# Editing an antibody Fv against a metal ABC transporter ATPase

The target is a metal ABC transporter ATPase from Burkholderiaceae.

Target sequence: MGIDMQIVYLGFAGSAQIESEAAAQLVRLERFGRAISGCHLAIEVIHARASKDLPEARRAVPDTALNRTVFDARLDLVLRSGELVPLEHRQGPDPDDVIRAAFDAAERLLQQGVTRN

Starting Fv, numbered sequentially along each chain: VH: QITLKESGPTLVKPTQTLTLTCTFSLFSLSTRGAGVSWIRQPPGKALEWLASIFYNDGTYNNPSLKSRLTVTKDTSKNQVVLTMTNMDPVDTATYYCARTYYSSSYLVGGYVWGQGTLVTVSS VL: DIQMTQSPSSLSTSVGDRVTITCRASQGFSSLPAWYQQKPGKAPKLLIYATYFLKSGVASRFSGSGSGTDFTFTISSLQPEDVATYFCQQWSSNQYTFGQGTKLEIK

A model of the two together, with the target as the first chain:
Amino acid sequence: MGIDMQIVYLGFAGSAQIESEAAAQLVRLERFGRAISGCHLAIEVIHARASKDLPEARRAVPDTALNRTVFDARLDLVLRSGELVPLEHRQGPDPDDVIRAAFDAAERLLQQGVTRN
Amino acid sequence: QITLKESGPTLVKPTQTLTLTCTFSLFSLSTRGAGVSWIRQPPGKALEWLASIFYNDGTYNNPSLKSRLTVTKDTSKNQVVLTMTNMDPVDTATYYCARTYYSSSYLVGGYVWGQGTLVTVSS
Amino acid sequence: DIQMTQSPSSLSTSVGDRVTITCRASQGFSSLPAWYQQKPGKAPKLLIYATYFLKSGVASRFSGSGSGTDFTFTISSLQPEDVATYFCQQWSSNQYTFGQGTKLEIK
Repeated sequence: MGIDMQIVYLGFAGSAQIESEAAAQLVRLERFGRAISGCHLAIEVIHARASKDLPEARRAVPDTALNRTVFDARLDLVLRSGELVPLEHRQGPDPDDVIRAAFDAAERLLQQGVTRN
Repeated sequence: QITLKESGPTLVKPTQTLTLTCTFSLFSLSTRGAGVSWIRQPPGKALEWLASIFYNDGTYNNPSLKSRLTVTKDTSKNQVVLTMTNMDPVDTATYYCARTYYSSSYLVGGYVWGQGTLVTVSS
Repeated sequence: DIQMTQSPSSLSTSVGDRVTITCRASQGFSSLPAWYQQKPGKAPKLLIYATYFLKSGVASRFSGSGSGTDFTFTISSLQPEDVATYFCQQWSSNQYTFGQGTKLEIK
């Protein structure tokens, strides 16, 4: 019983490495194929800027010093009924880690049987 | 598959209060992220969002209509109720309820829609 | 207040053509919008949510893209059953806002 995965990349073109990680993580969910028919994964690059007012002097915040790439992974489960179960998104500097964390959360939810609550 | 159905009066007089009930099946408002929205459409015109209510009792009303709208829920009956005061002929529209869901980054206003009910406001 | 402006307001084209409809939000704080199809006398039907995701059962000829305040809905090859009015919608500042609609017809 297959699980259909849609993946979208926001703000970057993706990579074979990220695709491989997402596919590997999907394997964890295959045993729940009676409960879910698919999942939707969105991965976004967010250029987070730690902008602060500087009390001693107002100066430009250097992009290279404060501009950090953050990946945001959002995972929704699709139930066999067609109902969508959104999970809390995960953020971090390593895209493989945030994908793993999103699937960790999905697996915990499915193990608990809370797909309808 | 999820279903929602609007029920209530189809004809009201100006100044009266409209009460519509959305009864739904195969989902629960106790589920995290679950919500129901009310949307209306005057004949031949665009969709207009009225109000939403969520699993955590969070409610959101269209600010242009805020003082006229109340939305409540009865999770045990799978019902959401819209009350709209001081109805006017310009409020003549088809009224829909729709399954909405909320995540910290997503908000889907009309995942599944009811068939709608036409409410005519006239003397 | 937040407004969604759809363009064009109506469109007439041929079966097999690529159709493009755009939505622009009045503020740069747009969420990930949704796209709906509505046929006369029927409730709207969700096609795309979160800018990119097809709802289950929606044909793959439908797609969405965009970011910031500018979003695009595309039908890669128009079919006769795609004659409808299309609406975009977003959530921003605790409000759902719908575009005014795009009526799509076949020549």

All structures and binding outcomes here are computational predictions, not experimental measurements.

## 1. Light-chain Y49G

The binder with light-chain Y49G is predicted to underperform the running best, the starting Fv. This framework tyrosine hydrogen-bonds to target H40 and D76 and rests against H40 and L84. Glycine offers neither hydroxyl nor ring, which probably explains why the mutant has no reliable bound model.

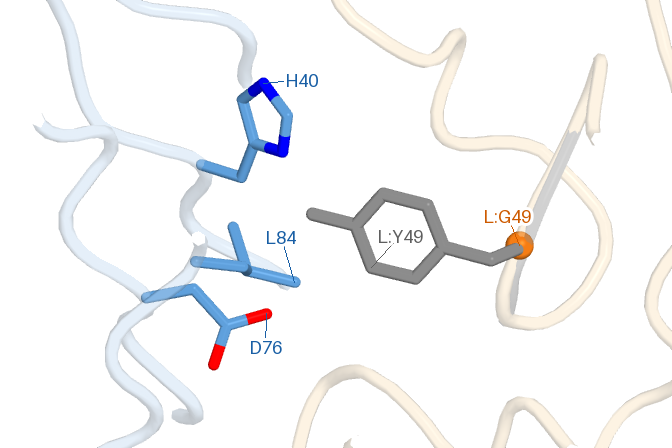
Light-chain Y49G is overlaid on the earlier pose, with the old side chain gray, the new residue orange, and target H40, D76 and L84 blue. These views use one predicted model apiece and draw its polar contacts as dashes; some don't hold up in repeat predictions, and the text doesn't count them.

## 2. Heavy-chain Y111N

The heavy-chain Y111N mutant's computed affinity is lower than that of the running best. In CDR-H3, Y111 lies against target E83 and L84 and hydrogen-bonds to the G82 backbone. Asparagine can form hydrogen bonds but is probably too short to fill this role, and its placement is uncertain.

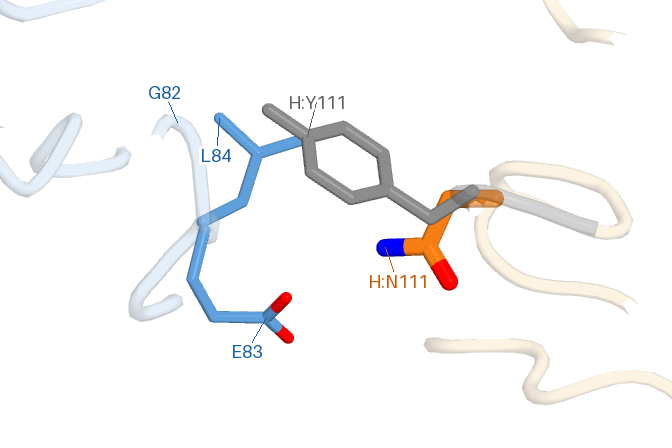
Heavy-chain Y111N is shown with target G82, E83 and L84.

## 3. Heavy-chain A34V and Y111Q

According to the prediction, the mutant with heavy-chain A34V and Y111Q binds worse than the running best. A34, in CDR-H1, has no steady target contact, while glutamine at 111 removes the ring that meets target E83 and L84. That loss is a plausible cause, but the edits are not separated and no trustworthy pose emerges.

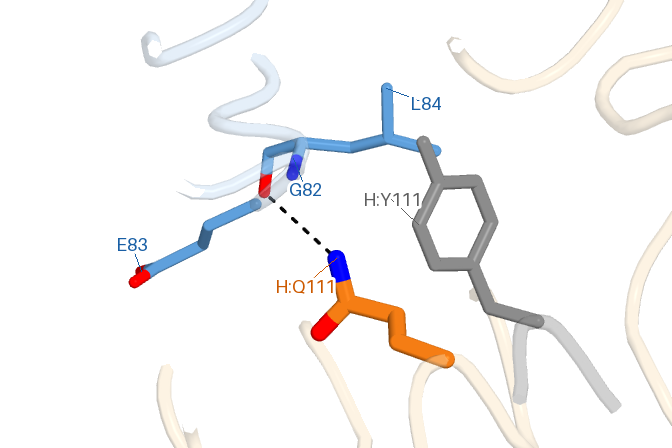
Heavy-chain Y111Q appears beside target G82, E83 and L84.

## 4. Light-chain F53G

In the light-chain F53G mutant, modelled recognition of the target is poorer. This CDR-L2 phenylalanine covers target strand residues Q6, V8, H40, L41 and A42. A flat ring suits such a surface, and glycine presumably leaves it bare, although the new complex cannot be modelled with confidence.

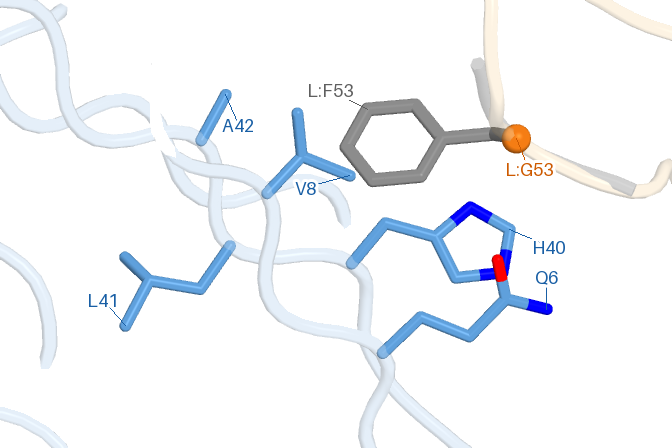
Light-chain F53G is shown with target Q6, V8, H40, L41 and A42.

## 5. Heavy-chain S104A and light-chain Y49D

The binder with heavy-chain S104A and light-chain Y49D is expected to underperform the running best. Alanine removes the CDR-H3 hydroxyl that bonds to target H89. Aspartate replaces the framework ring with a negative charge that may repel target D76. Either edit could contribute, and the mutant's binding geometry is unresolved.

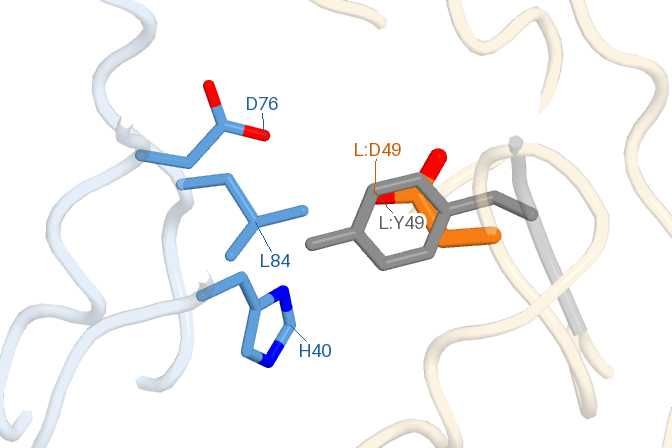
Light-chain Y49D appears with target H40, D76 and L84.

## 6. Heavy-chain T31Y

The heavy-chain T31Y mutant's predicted affinity is about the same as that of the running best. In CDR-H1, threonine touches target N117, whereas tyrosine touches T115. Light-chain Y49 also gains packing against target D76. Trading one contact near the end of the target chain for another seems to offer little, and the edit is not kept.

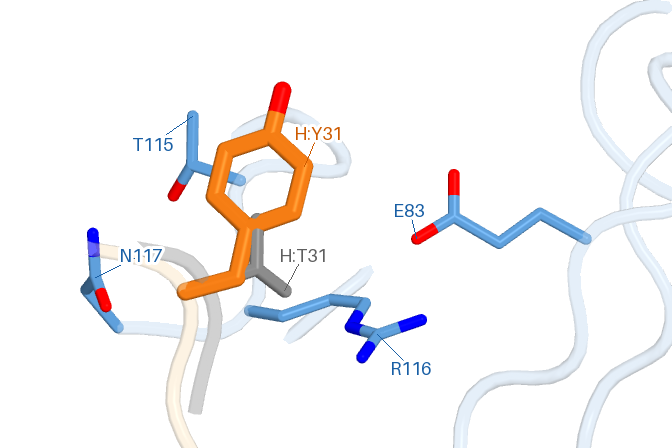
Heavy-chain T31Y is shown with target E83, T115, R116 and N117.

## 7. Heavy-chain S104T

According to the prediction, the heavy-chain S104T mutant binds about as well as the running best. Serine hydrogen-bonds to target H89, while threonine only grazes it, suggesting that this bond contributes little. By inference, light-chain Y49D is the likelier problem in mutant 5. Serine stays.

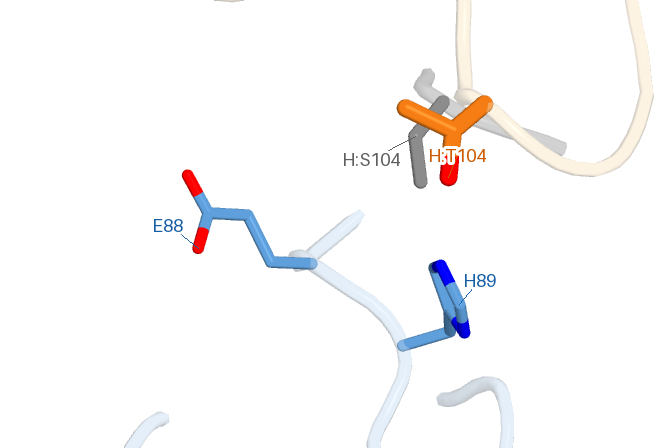
Heavy-chain S104T appears beside target E88 and H89.

## 8. Heavy-chain R99G

In the heavy-chain R99G mutant, predicted recognition is poorer. R99, in CDR-H3, forms a salt bridge with target E83. Glycine removes the positive charge and may also loosen the loop, and the prediction settles on no dependable bound arrangement.

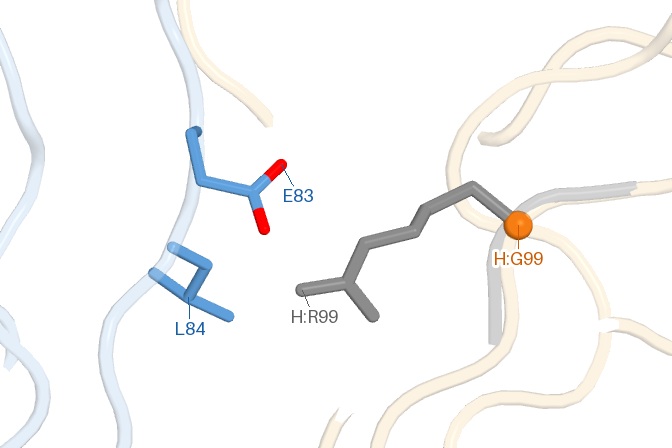
Heavy-chain R99G is overlaid on the earlier pose with target E83 and L84.

## 9. Heavy-chain F54Y and Y111G

The binder with heavy-chain F54Y and Y111G is predicted to trail the running best. F54, in CDR-H2, makes no consistent target contact, while Y111G deletes the side chain that meets target G82, E83 and L84. The pose is uncertain and the edits are confounded, but all three replacements of Y111 fit a need for its ring.

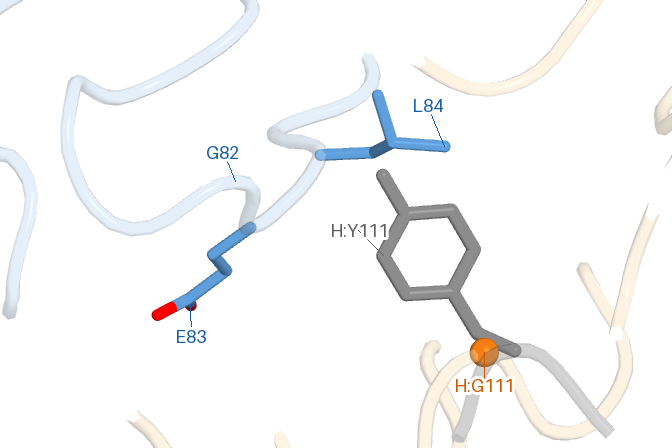
Heavy-chain Y111G is shown with target G82, E83 and L84.

## 10. Light-chain Y49A

The light-chain Y49A mutant's computed affinity is lower than that of the running best, still the starting Fv. No convincing complex emerges. Like glycine and aspartate, alanine probably cannot span target H40, D76 and L84 as tyrosine does.

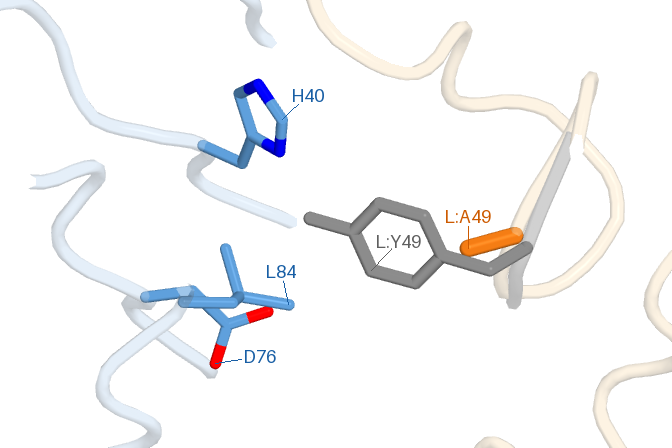
Light-chain Y49A is overlaid on the earlier pose with target H40, D76 and L84.

## 11. Light-chain S31K and L54R

According to the prediction, the mutant with light-chain S31K and L54R binds far better than the running best, and both edits carry forward. Position 31, in CDR-L1, has no steady target contact before or after. Position 54, in CDR-L2, keeps its backbone hydrogen bond to target Q6. Elsewhere, heavy-chain Q1 gains a hydrogen bond to the target R80 backbone, and heavy-chain F27 now packs against target E83.

The added positive charges may complement this partly acidic site, or the Fv may settle differently. The edited residues' own contacts do not explain the gain, and neither edit can take sole credit.

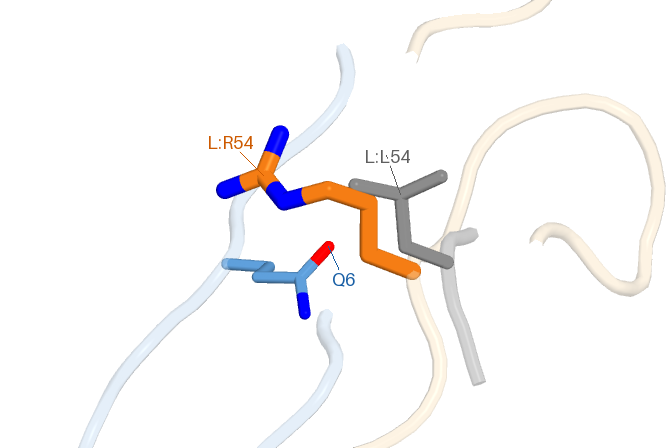
Light-chain L54R appears beside target Q6.

## 12. Light-chain F53A

In the light-chain F53A mutant, modelled recognition is far poorer than in the new running best. A methyl group replaces the ring lying across target Q6, V8, H40, L41 and A42, and the binder can no longer be placed reliably. Together with F53G, this suggests that the patch needs a broad hydrophobic side chain.

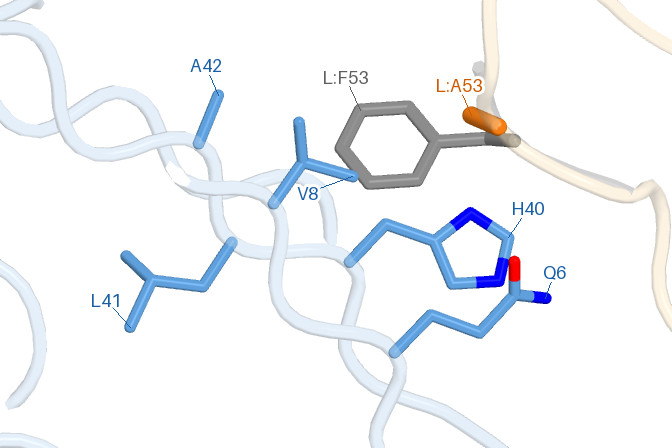
Light-chain F53A is overlaid on the earlier pose with target Q6, V8, H40, L41 and A42.

## 13. Heavy-chain R99K

The binder with heavy-chain R99K is expected to underperform the running best. Lysine keeps the charge but loses the salt bridge to target E83 and finds no lasting substitute. Hydrogen bonds from heavy-chain Q1 to the target R80 backbone and from heavy-chain Y101 to target E83 also disappear, although heavy-chain Y106 gains contact with target L84. Arginine's reach and forked, planar tip apparently matter beyond its charge.

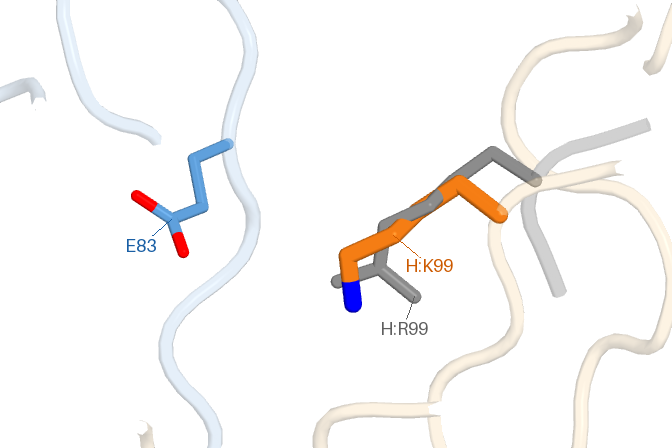
Heavy-chain R99K is shown with target E83.

## 14. Light-chain T51A

The light-chain T51A mutant's predicted affinity is higher, and it becomes the running best. Neither threonine nor alanine at this CDR-L2 position steadily touches the target, so contacts do not explain the result. A smaller side chain might help neighbouring light-chain Y52 and F53 settle against the target strands.

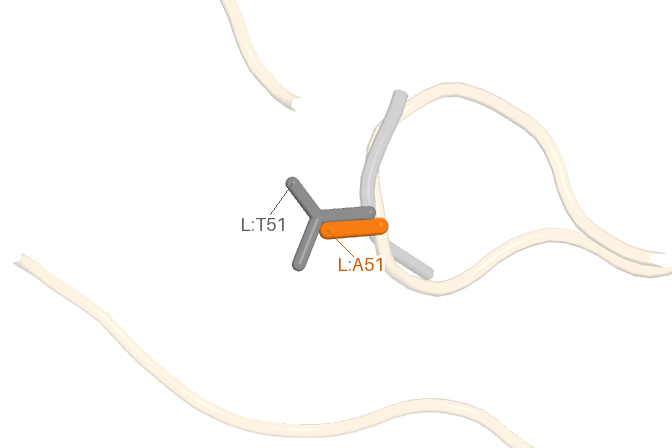
Light-chain T51A is shown with no target residue close enough to draw.

## 15. Heavy-chain T31I

According to the prediction, the heavy-chain T31I mutant binds better than the running best, and the edit is kept. In this background, T31 has no persistent target contact. Isoleucine packs against target E83, and neighbouring heavy-chain R32 regains the salt bridge to target E88 seen in the starting Fv. A branched nonpolar side chain may suit the glutamate's aliphatic stem. Tyrosine reaches elsewhere in mutant 6, though in a different background.

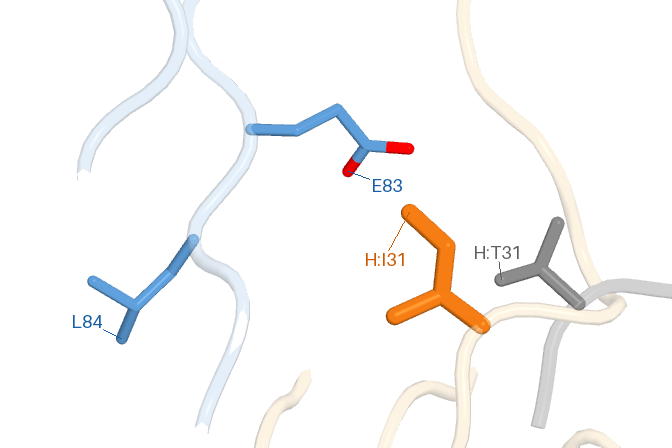
Heavy-chain T31I appears with target E83 and L84.

## 16. Heavy-chain Y101F and light-chain R54L

In the mutant with heavy-chain Y101F and light-chain R54L, predicted recognition is far poorer than in the running best. Y101, in CDR-H3, hydrogen-bonds to target E83 and the L84 backbone and packs against E83, L84 and P86. Phenylalanine retains only the L84 packing. Heavy-chain I2 loses its backbone bond with target S81 and heavy-chain Y106 leaves target L84, while heavy-chain Y111 regains its bond to target G82.

Light-chain R54L preserves the backbone bond to target Q6 but removes a charge added in mutant 11. The missing hydroxyl and the missing charge may both matter, and this mutant cannot separate them.

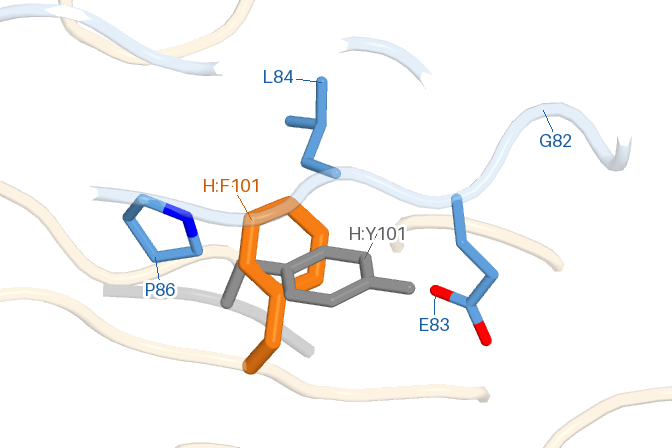
Heavy-chain Y101F is shown with target G82, E83, L84 and P86.

## What this target wants from a binder

The overall best is mutant 15, which carries light-chain S31K, T51A and L54R with heavy-chain T31I and is predicted to bind far better than the starting Fv.

Final sequence: VH: QITLKESGPTLVKPTQTLTLTCTFSLFSLSIRGAGVSWIRQPPGKALEWLASIFYNDGTYNNPSLKSRLTVTKDTSKNQVVLTMTNMDPVDTATYYCARTYYSSSYLVGGYVWGQGTLVTVSS VL: DIQMTQSPSSLSTSVGDRVTITCRASQGFSKLPAWYQQKPGKAPKLLIYAAYFRKSGVASRFSGSGSGTDFTFTISSLQPEDVATYFCQQWSSNQYTFGQGTKLEIK

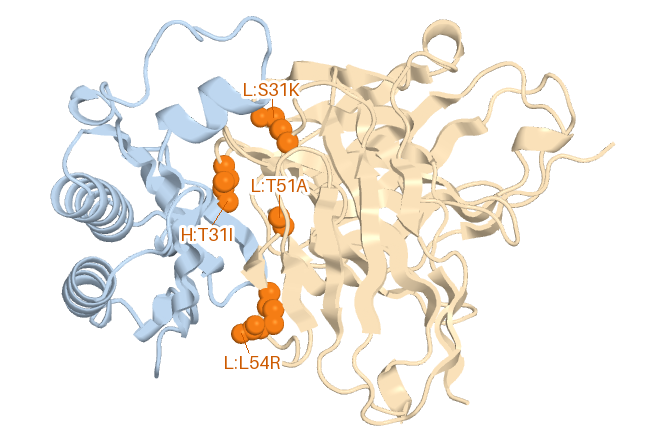
The final complex is shown with the target pale blue, the binder pale orange, and side chains that differ from the start as orange spheres.

The predictions favor aromatic rings over the target's strands: light-chain F53 across the patch around target V8 and H40, light-chain Y49 bonding to target H40 and D76, and heavy-chain Y111 against target L84. Around target E83, they favor heavy-chain arginine at 99, isoleucine at 31 and probably tyrosine at 101. Light-chain Y52 and heavy-chain R32, S105 and Y106 also contact the target but are untested.

The predictions also favor light-chain K31 and R54 as a pair and a small alanine at light-chain 51, while heavy-chain 104 tolerates threonine. They disfavor replacing the tested interface rings with small or polar residues, or exchanging heavy-chain R99 even for lysine.